Scientist: The target is a DUF1858 domain-containing protein from a Bacteroidota bacterium, possibly just one domain of it.

Target sequence: MNRPITAEMDLEDVASITPKAIRLLTERNIVCIACGTPLWKTVGEAIQDAGLDNVDVIVAEVNAELAAVE

Starting antibody Fv: VH: EVQLQQPGPVLVKPGASVRMSCKASGYTFTNYDMNWVKQSHGKSLEWIGIIRPKDGKTKYNQKFKGKATLTVDTSSSTAYMELNSLTSEDSAVYYCTRIERSGYYYIGMAYWGQGTSVTVSS VL: DVVLTQTPLSLPVNIGDQASISCKSTKSLDHSGARTYFDWYLQKPGQSPQLLIYLVSNLASGVPDRFSGSGSGTDFTLKISRVEAEDLGVYYCFQASHEATFGSGTKLEIK

The two are predicted to dock like this:
Amino acid sequence: MNRPITAEMDLEDVASITPKAIRLLTERNIVCIACGTPLWKTVGEAIQDAGLDNVDVIVAEVNAELAAVE
Amino acid sequence: EVQLQQPGPVLVKPGASVRMSCKASGYTFTNYDMNWVKQSHGKSLEWIGIIRPKDGKTKYNQKFKGKATLTVDTSSSTAYMELNSLTSEDSAVYYCTRIERSGYYYIGMAYWGQGTSVTVSS
Amino acid sequence: DVVLTQTPLSLPVNIGDQASISCKSTKSLDHSGARTYFDWYLQKPGQSPQLLIYLVSNLASGVPDRFSGSGSGTDFTLKISRVEAEDLGVYYCFQASHEATFGSGTKLEIK
Repeated sequence: MNRPITAEMDLEDVASITPKAIRLLTERNIVCIACGTPLWKTVGEAIQDAGLDNVDVIVAEVNAELAAVE
Repeated sequence: EVQLQQPGPVLVKPGASVRMSCKASGYTFTNYDMNWVKQSHGKSLEWIGIIRPKDGKTKYNQKFKGKATLTVDTSSSTAYMELNSLTSEDSAVYYCTRIERSGYYYIGMAYWGQGTSVTVSS
Repeated sequence: DVVLTQTPLSLPVNIGDQASISCKSTKSLDHSGARTYFDWYLQKPGQSPQLLIYLVSNLASGVPDRFSGSGSGTDFTLKISRVEAEDLGVYYCFQASHEATFGSGTKLEIK
């Protein structure tokens, strides 16, 4: 069972703990744009930086897909 | 209340190293990253780098790679910066600073230490 | 590297004047998304820098509403609608859309 993600998790931690979630985010065009910033961005920040306002919905969709994959 | 405590002025000789501290209080130290900023006399602010206390990962401004080393001691809630091979160009005030967030939303560097003045003199 | 150039370098004003500070970036700070990591800081004499405005236009906690920020792309502006004595100091723009850099600084001082 893949561990669910939250909007508050750093993407660095998601990549380590639930790496399949990075793929699911990337499929939604939610990619790391901040390679040069002083921040480790959160999941919520990355979703907003992709121009999407529905952070909680996207996190829920990713978590549902993580549970379906096993 | 969030506080970042830095030591007072230090005088050091060229070629030496200096390690300065930034003691954090008023929040869970491992939940927020620590930035370091240099302010030279008559010059603007320069971002040095950032350290993630939960695992010690760092990112550096390219200009400071090899000059600055960032570390943390999570048991004492303290961040450190070491500067090596000191020259007069390293004479500056050095700040530690922490980003504020509202939930997962960025706010900016809302918390600053008072700065440590380093003077490199023969 | 992204260079942030502020104009003017020195801004003498009388109390009550409107003040305007420009910050220009050598690279666009726009993301494809909704947020531009661009902030303004004030350093009062003898103090550490303090956050005034974050993400272009949002006032930090405790910052009076006579301060405002605007801009996009490469051009950003800080305005003070009515300067007060406590506003004196050096203003710095800052960007973290790329490797973080600060602007050159603008000293706000009384005539």

Where is the site?

Colleague: It spans the Gly36 to Thr42 loop, including Pro38, Leu39 and Trp40, and two acidic patches: Asp10, Glu12 and Asp13, and helical Glu45 and Asp49. Numbering runs sequentially along each chain; binder residues carry VH or VL, and unlabelled ones are the target's. All structures, and all verdicts on binding, are computed rather than measured.

Scientist: The first step is VL Ala100→Asp in CDR-L3, where the alanine grazes Pro38. What happens?

Colleague: Predicted affinity decreases sharply, and no reliable complex emerges. A carboxylate probably sits badly against the nonpolar proline ring. The starting design remains the parent, the best so far, on which each step builds.

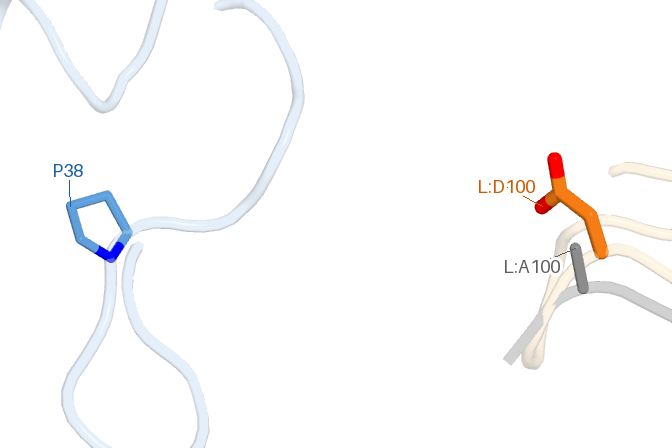
VL Ala100→Asp beside Pro38, with the old side chain gray, the new one orange and target residues blue. Throughout, dashed lines are the polar contacts of just the one model drawn; a bond that most other predictions lack is treated as absent in the text.

Scientist: What about VH Lys59→Gly in CDR-H2? The lysine lies against Trp40.

Colleague: Predicted binding hardly changes, so the parent stays. Glycine only brushes Trp40, and VL Arg35 loses its salt bridge to Asp49, but VH Asn35 and VH Trp47 gain contacts with Pro38 and Thr37, respectively, perhaps compensating.

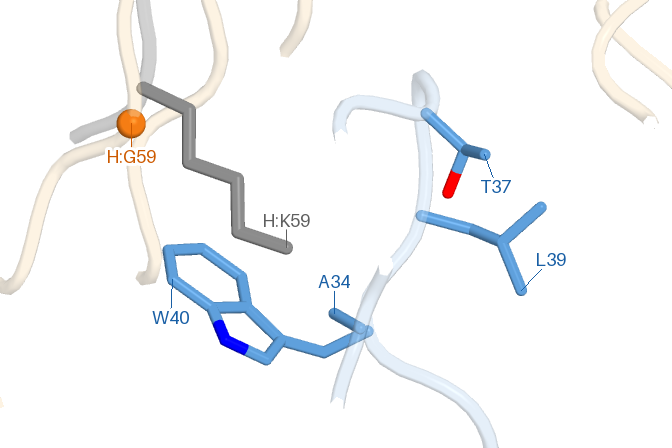
VH Lys59→Gly with the target's Ala34, Thr37, Leu39 and Trp40.

Scientist: VL His98 in CDR-L3 skims Gly36, Thr37 and Pro38. How does VL His98→Phe fare?

Colleague: It comes out level in the prediction and is not kept. Phenylalanine skims the same residues, apparently too lightly for its hydrophobic ring to matter.

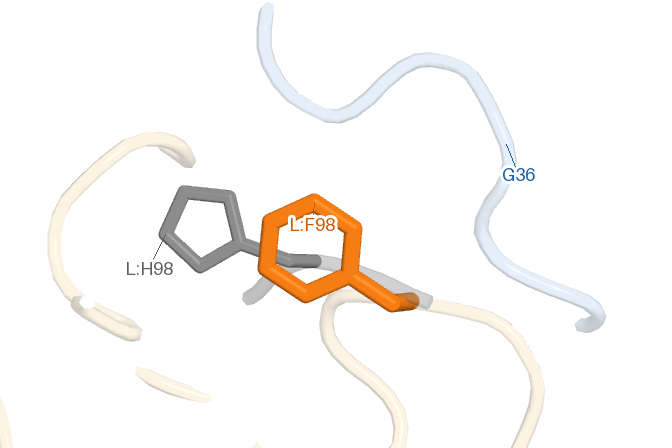
VL His98→Phe near Gly36.

Scientist: And VH Thr58→Ile, where the CDR-H2 threonine has only glancing contact with Trp40?

Colleague: Predicted affinity is about the same, and the parent stands. Isoleucine is just as peripheral, and a new backbone hydrogen bond between VL Ala34 and Asp49 brings no evident benefit.

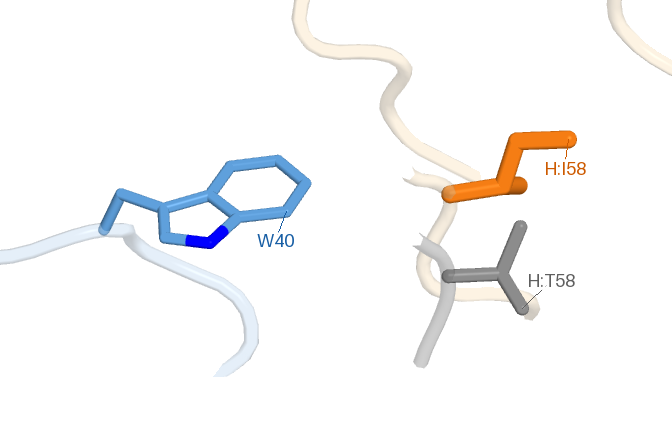
VH Thr58→Ile near Trp40.

Scientist: VH Arg101 in CDR-H3 forms a salt bridge with Glu45. What does VH Arg101→Tyr do?

Colleague: It is predicted to preserve binding, and is not adopted. Tyrosine just reaches Trp40 and Glu45, while VL Tyr37 gains a hydrogen bond to Glu45. The salt bridge seems dispensable in this parent.

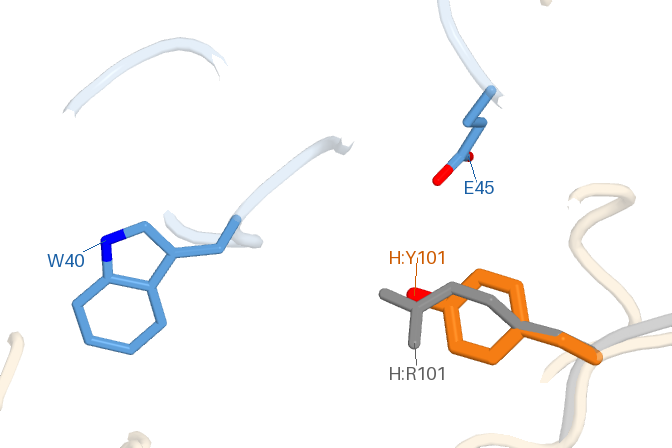
VH Arg101→Tyr with Trp40 and Glu45.

Scientist: Also in CDR-H3, VH Tyr106 rests on Leu39 and hydrogen-bonds to Glu45 through its backbone. What about VH Tyr106→His?

Colleague: That is predicted to strengthen binding, and becomes the parent. Histidine keeps both contacts and adds packing and a side-chain hydrogen bond with Glu45, although VH Arg101 loses its bridge there. The smaller polar ring probably suits this meeting of nonpolar and acidic surfaces.

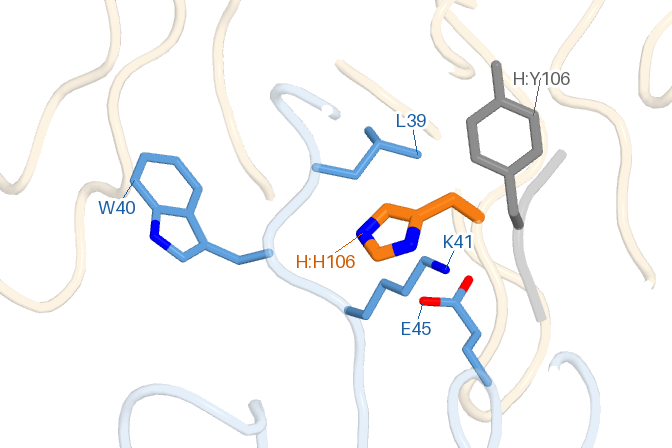
VH Tyr106→His among Leu39, Trp40, Lys41 and Glu45.

Scientist: VH Arg101 now lies loosely by Glu8, Asp10, Trp40 and Thr42. What follows from VH Arg101→Asp?

Colleague: It falls far behind in the prediction, with no dependable pose, and is dropped. Since neutral tyrosine is tolerated in the earlier parent, repulsion from nearby carboxylates is a likelier cause than losing arginine.

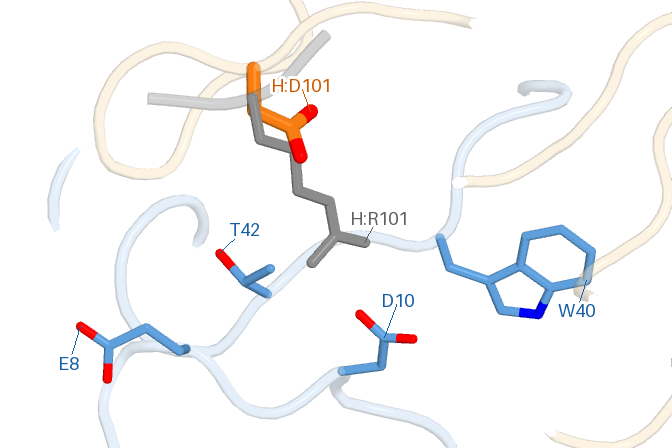
VH Arg101→Asp with Glu8, Asp10, Trp40 and Thr42.

Scientist: Take VH Arg52→Leu with VL His98→Lys. The CDR-H2 arginine forms salt bridges with Asp10 and Asp13 and leans on Trp40; the histidine skims Gly36 to Pro38.

Colleague: The pair is predicted to impair binding severely and is discarded. No convincing complex forms. Leucine cannot pair with the aspartates, a plausible cause, though the lysine may contribute.

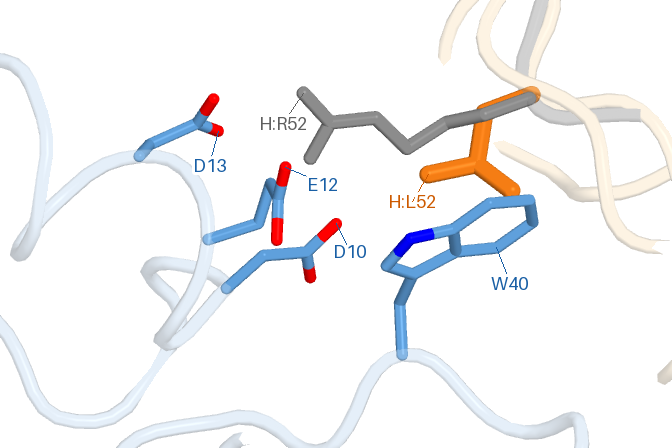
VH Arg52→Leu with Asp10, Glu12, Asp13 and Trp40.

Scientist: And VH Arg52→Gln, at that same aspartate-bridging position, with VL Ala100→Val, where alanine grazes Pro38?

Colleague: Predicted affinity decreases steeply, with no trustworthy pose, so the parent holds. Glutamine is polar but uncharged, and branched valine might crowd Pro38. Either could be responsible.

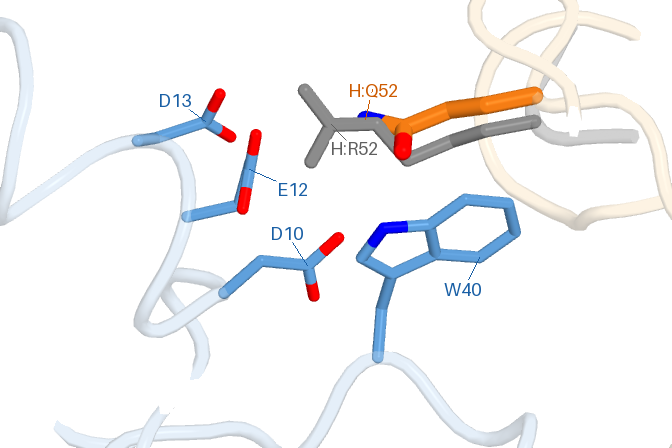
VH Arg52→Gln with Asp10, Glu12, Asp13 and Trp40.

Scientist: Next come VL Ala34→Lys and VL His98→Asn. The CDR-L1 alanine packs against Asp49, and the histidine still skims Gly36 to Pro38.

Colleague: Together they come out ahead in the prediction, and both are carried forward. Lysine forms a salt bridge with Asp53, asparagine only brushes Gly36, and VL Gly33 gains a backbone hydrogen bond to Asp49. Positive charge beside this acidic edge may help, but neither replacement is tested alone.

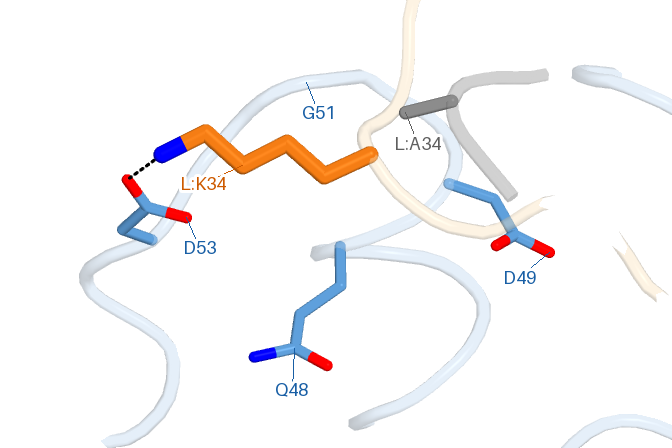
VL Ala34→Lys with Gln48, Asp49, Gly51 and Asp53.

Scientist: VH Tyr105 in CDR-H3 packs against Gln48 and hydrogen-bonds to it. What does VH Tyr105→Thr give?

Colleague: Predicted affinity increases, making this the parent. Threonine gives up Gln48 and scarcely meets Glu45, so its contacts don't explain the gain. Less bulk may let neighbouring residues settle better.

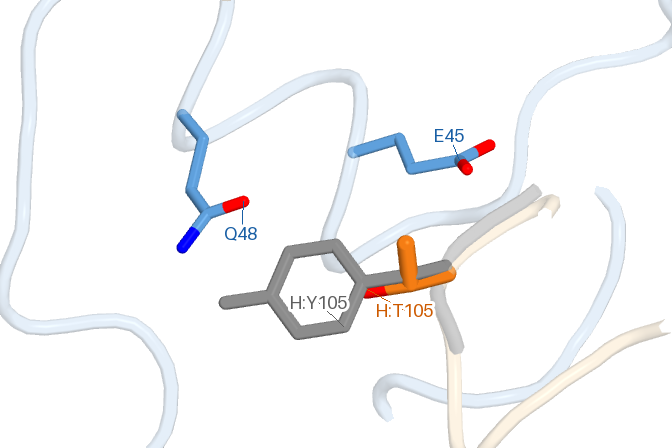
VH Tyr105→Thr with Glu45 and Gln48.

Scientist: Consider VH Lys54→Arg with VL Arg35→Lys. The CDR-H2 lysine pairs with Asp13. The CDR-L1 arginine bridges Glu45 and Asp49, hydrogen-bonds to Gln48 and packs against them all.

Colleague: This is predicted to weaken binding and is not kept. VH Arg54 reaches Asp10 as well as Asp13, but VL Lys35 holds only Asp49. Losing arginine's broad, multi-donor guanidinium group there may outweigh the added bridge, though the effects aren't separated.

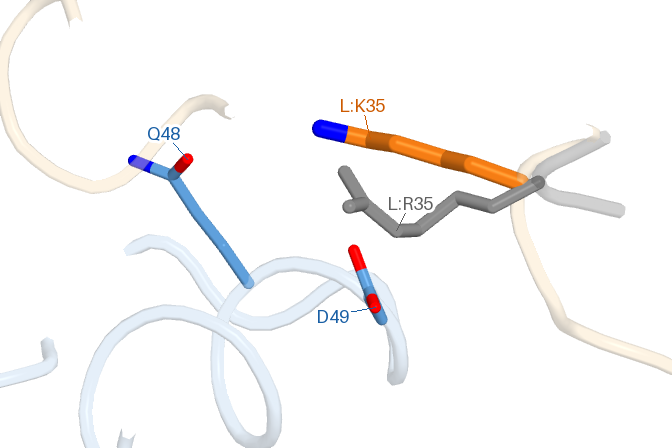
VL Arg35→Lys with Gln48 and Asp49.

Scientist: What if VH Lys54→Arg, again replacing the partner of Asp13, comes with VL Ala100→Pro? That alanine now packs against Pro38.

Colleague: Predicted binding weakens greatly, and the parent is unchanged. Arginine again bridges Asp10 and Asp13, but proline makes no stable contact. VL Glu99 loses its backbone hydrogen bond to Gly36, and VL Tyr37 leaves Leu39. Proline may distort CDR-L3, although the arginine cannot be cleared.

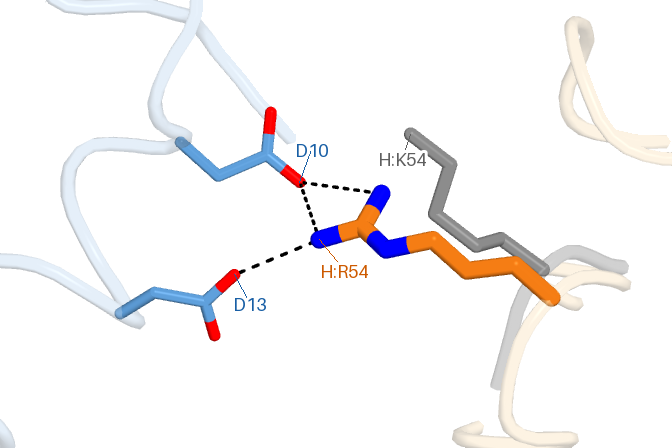
VH Lys54→Arg with Asp10 and Asp13.

Scientist: How about VH Arg52→Ile with VL Ser32→Ala? The arginine bridges Asp10 and Asp13 and lies against Glu12 and Trp40; the CDR-L1 serine grazes Asp49.

Colleague: They come out far behind in the prediction and are set aside. The pose shifts: isoleucine merely rests on Asp13, alanine has no lasting contact, and VH Lys54 and VH Lys57 lose their salt bridges. Every variant lacking VH Arg52 fares badly, suggesting an anchor, though each carries another replacement.

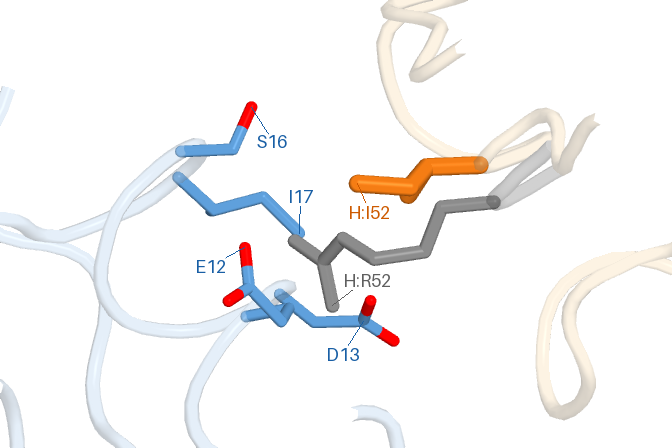
VH Arg52→Ile with Glu12, Asp13, Ser16 and Ile17.

Scientist: Now VH Tyr104→Lys with VL Gly33→Pro. The CDR-H3 tyrosine covers Ala7, Glu8, Thr42, Gly44, Gln48 and Val55, hydrogen-bonding to Gln48 and, by its backbone, Thr42. The glycine just brushes Asp49.

Colleague: Predicted affinity decreases markedly, so neither is kept. Lysine retains only packing against Gly44, Gln48 and Val55, while proline grazes Asp49 and Ala50. A slender chain probably cannot fill the ring's space, and proline may also strain CDR-L1.

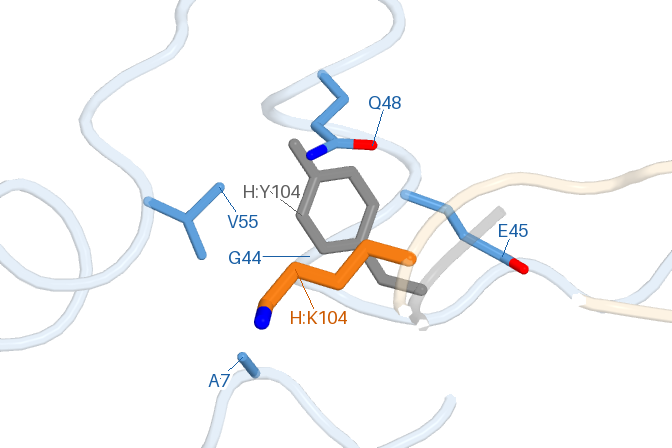
VH Tyr104→Lys with Ala7, Gly44, Glu45, Gln48 and Val55.

Scientist: What of VH Arg101→Tyr with VL Ala96→Ser? The arginine now bridges Asp10 and hydrogen-bonds to the Glu8 backbone. The CDR-L3 alanine's backbone bonds to Thr37.

Colleague: The combination is predicted to impair binding heavily and is dropped. Tyrosine only grazes Glu45; serine trades Thr37 for Leu39, which VL Tyr37 leaves. Given tyrosine's earlier neutrality, either serine is costly or the arginine matters more with its new partners.

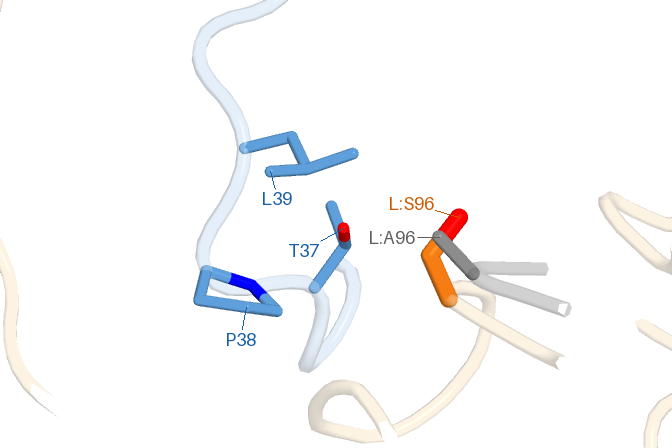
VL Ala96→Ser with Thr37, Pro38 and Leu39.

Scientist: VH Asp55 in CDR-H2 sits near the like-charged Asp13. How does VH Asp55→Pro turn out?

Colleague: It is predicted to weaken binding substantially, and the parent stays. Proline makes no steady contact, VH Lys57 takes over Asp13 from VH Lys54, and the backbone partner of VH Lys59 switches from Pro38 to Thr37. Reshaping the loop probably costs more than removing the repulsion saves.

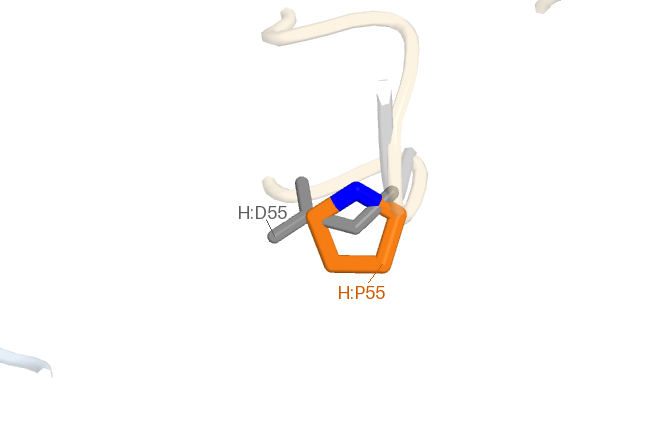
Close-up of VH Asp55→Pro.

Scientist: Which design is best overall?

Colleague: The one carrying VH Tyr105→Thr, VH Tyr106→His, VL Ala34→Lys and VL His98→Asn. It comes out far ahead of the start in the prediction, with moderate confidence in its interface.

Final sequences: VH: EVQLQQPGPVLVKPGASVRMSCKASGYTFTNYDMNWVKQSHGKSLEWIGIIRPKDGKTKYNQKFKGKATLTVDTSSSTAYMELNSLTSEDSAVYYCTRIERSGYTHIGMAYWGQGTSVTVSS VL: DVVLTQTPLSLPVNIGDQASISCKSTKSLDHSGKRTYFDWYLQKPGQSPQLLIYLVSNLASGVPDRFSGSGSGTDFTLKISRVEAEDLGVYYCFQASNEATFGSGTKLEIK

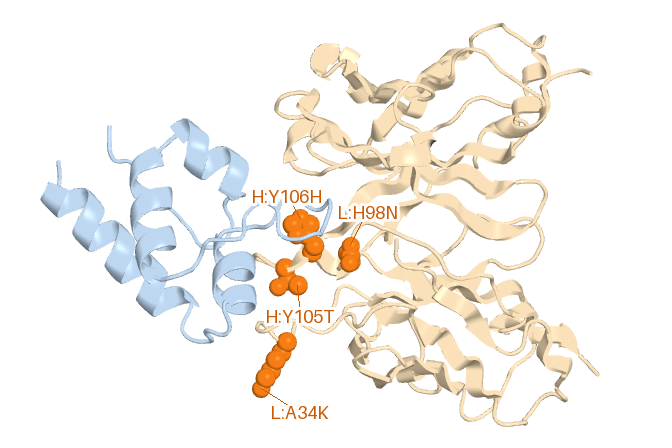
The whole final complex, target pale blue and binder pale orange, with side chains that differ from the start as orange spheres.

Scientist: So what does this target want from a binder?

Colleague: The predictions favor positive charge facing both acidic patches: VH Arg52, flanked by VH Lys54 and VH Lys57, at Asp10, Glu12 and Asp13, and VL Arg35 across Glu45 and Asp49. Between them, VH Ile50, VH Trp47 and VL Tyr37 supply hydrophobic packing on Trp40, Pro38 and Leu39, respectively. In CDR-H3 they favor a broad aromatic ring at VH 104, small threonine at VH 105 and hydrogen-bonding histidine at VH 106, with small, nonpolar VL Ala100 against Pro38 in CDR-L3.

They disfavor aspartate at VH 101 or VL 100 and proline at VH 55. Less certainly, since those replacements come in pairs, they argue against proline at VL 33 or VL 100 and against giving up VH Arg52, VH Tyr104 or VL Arg35.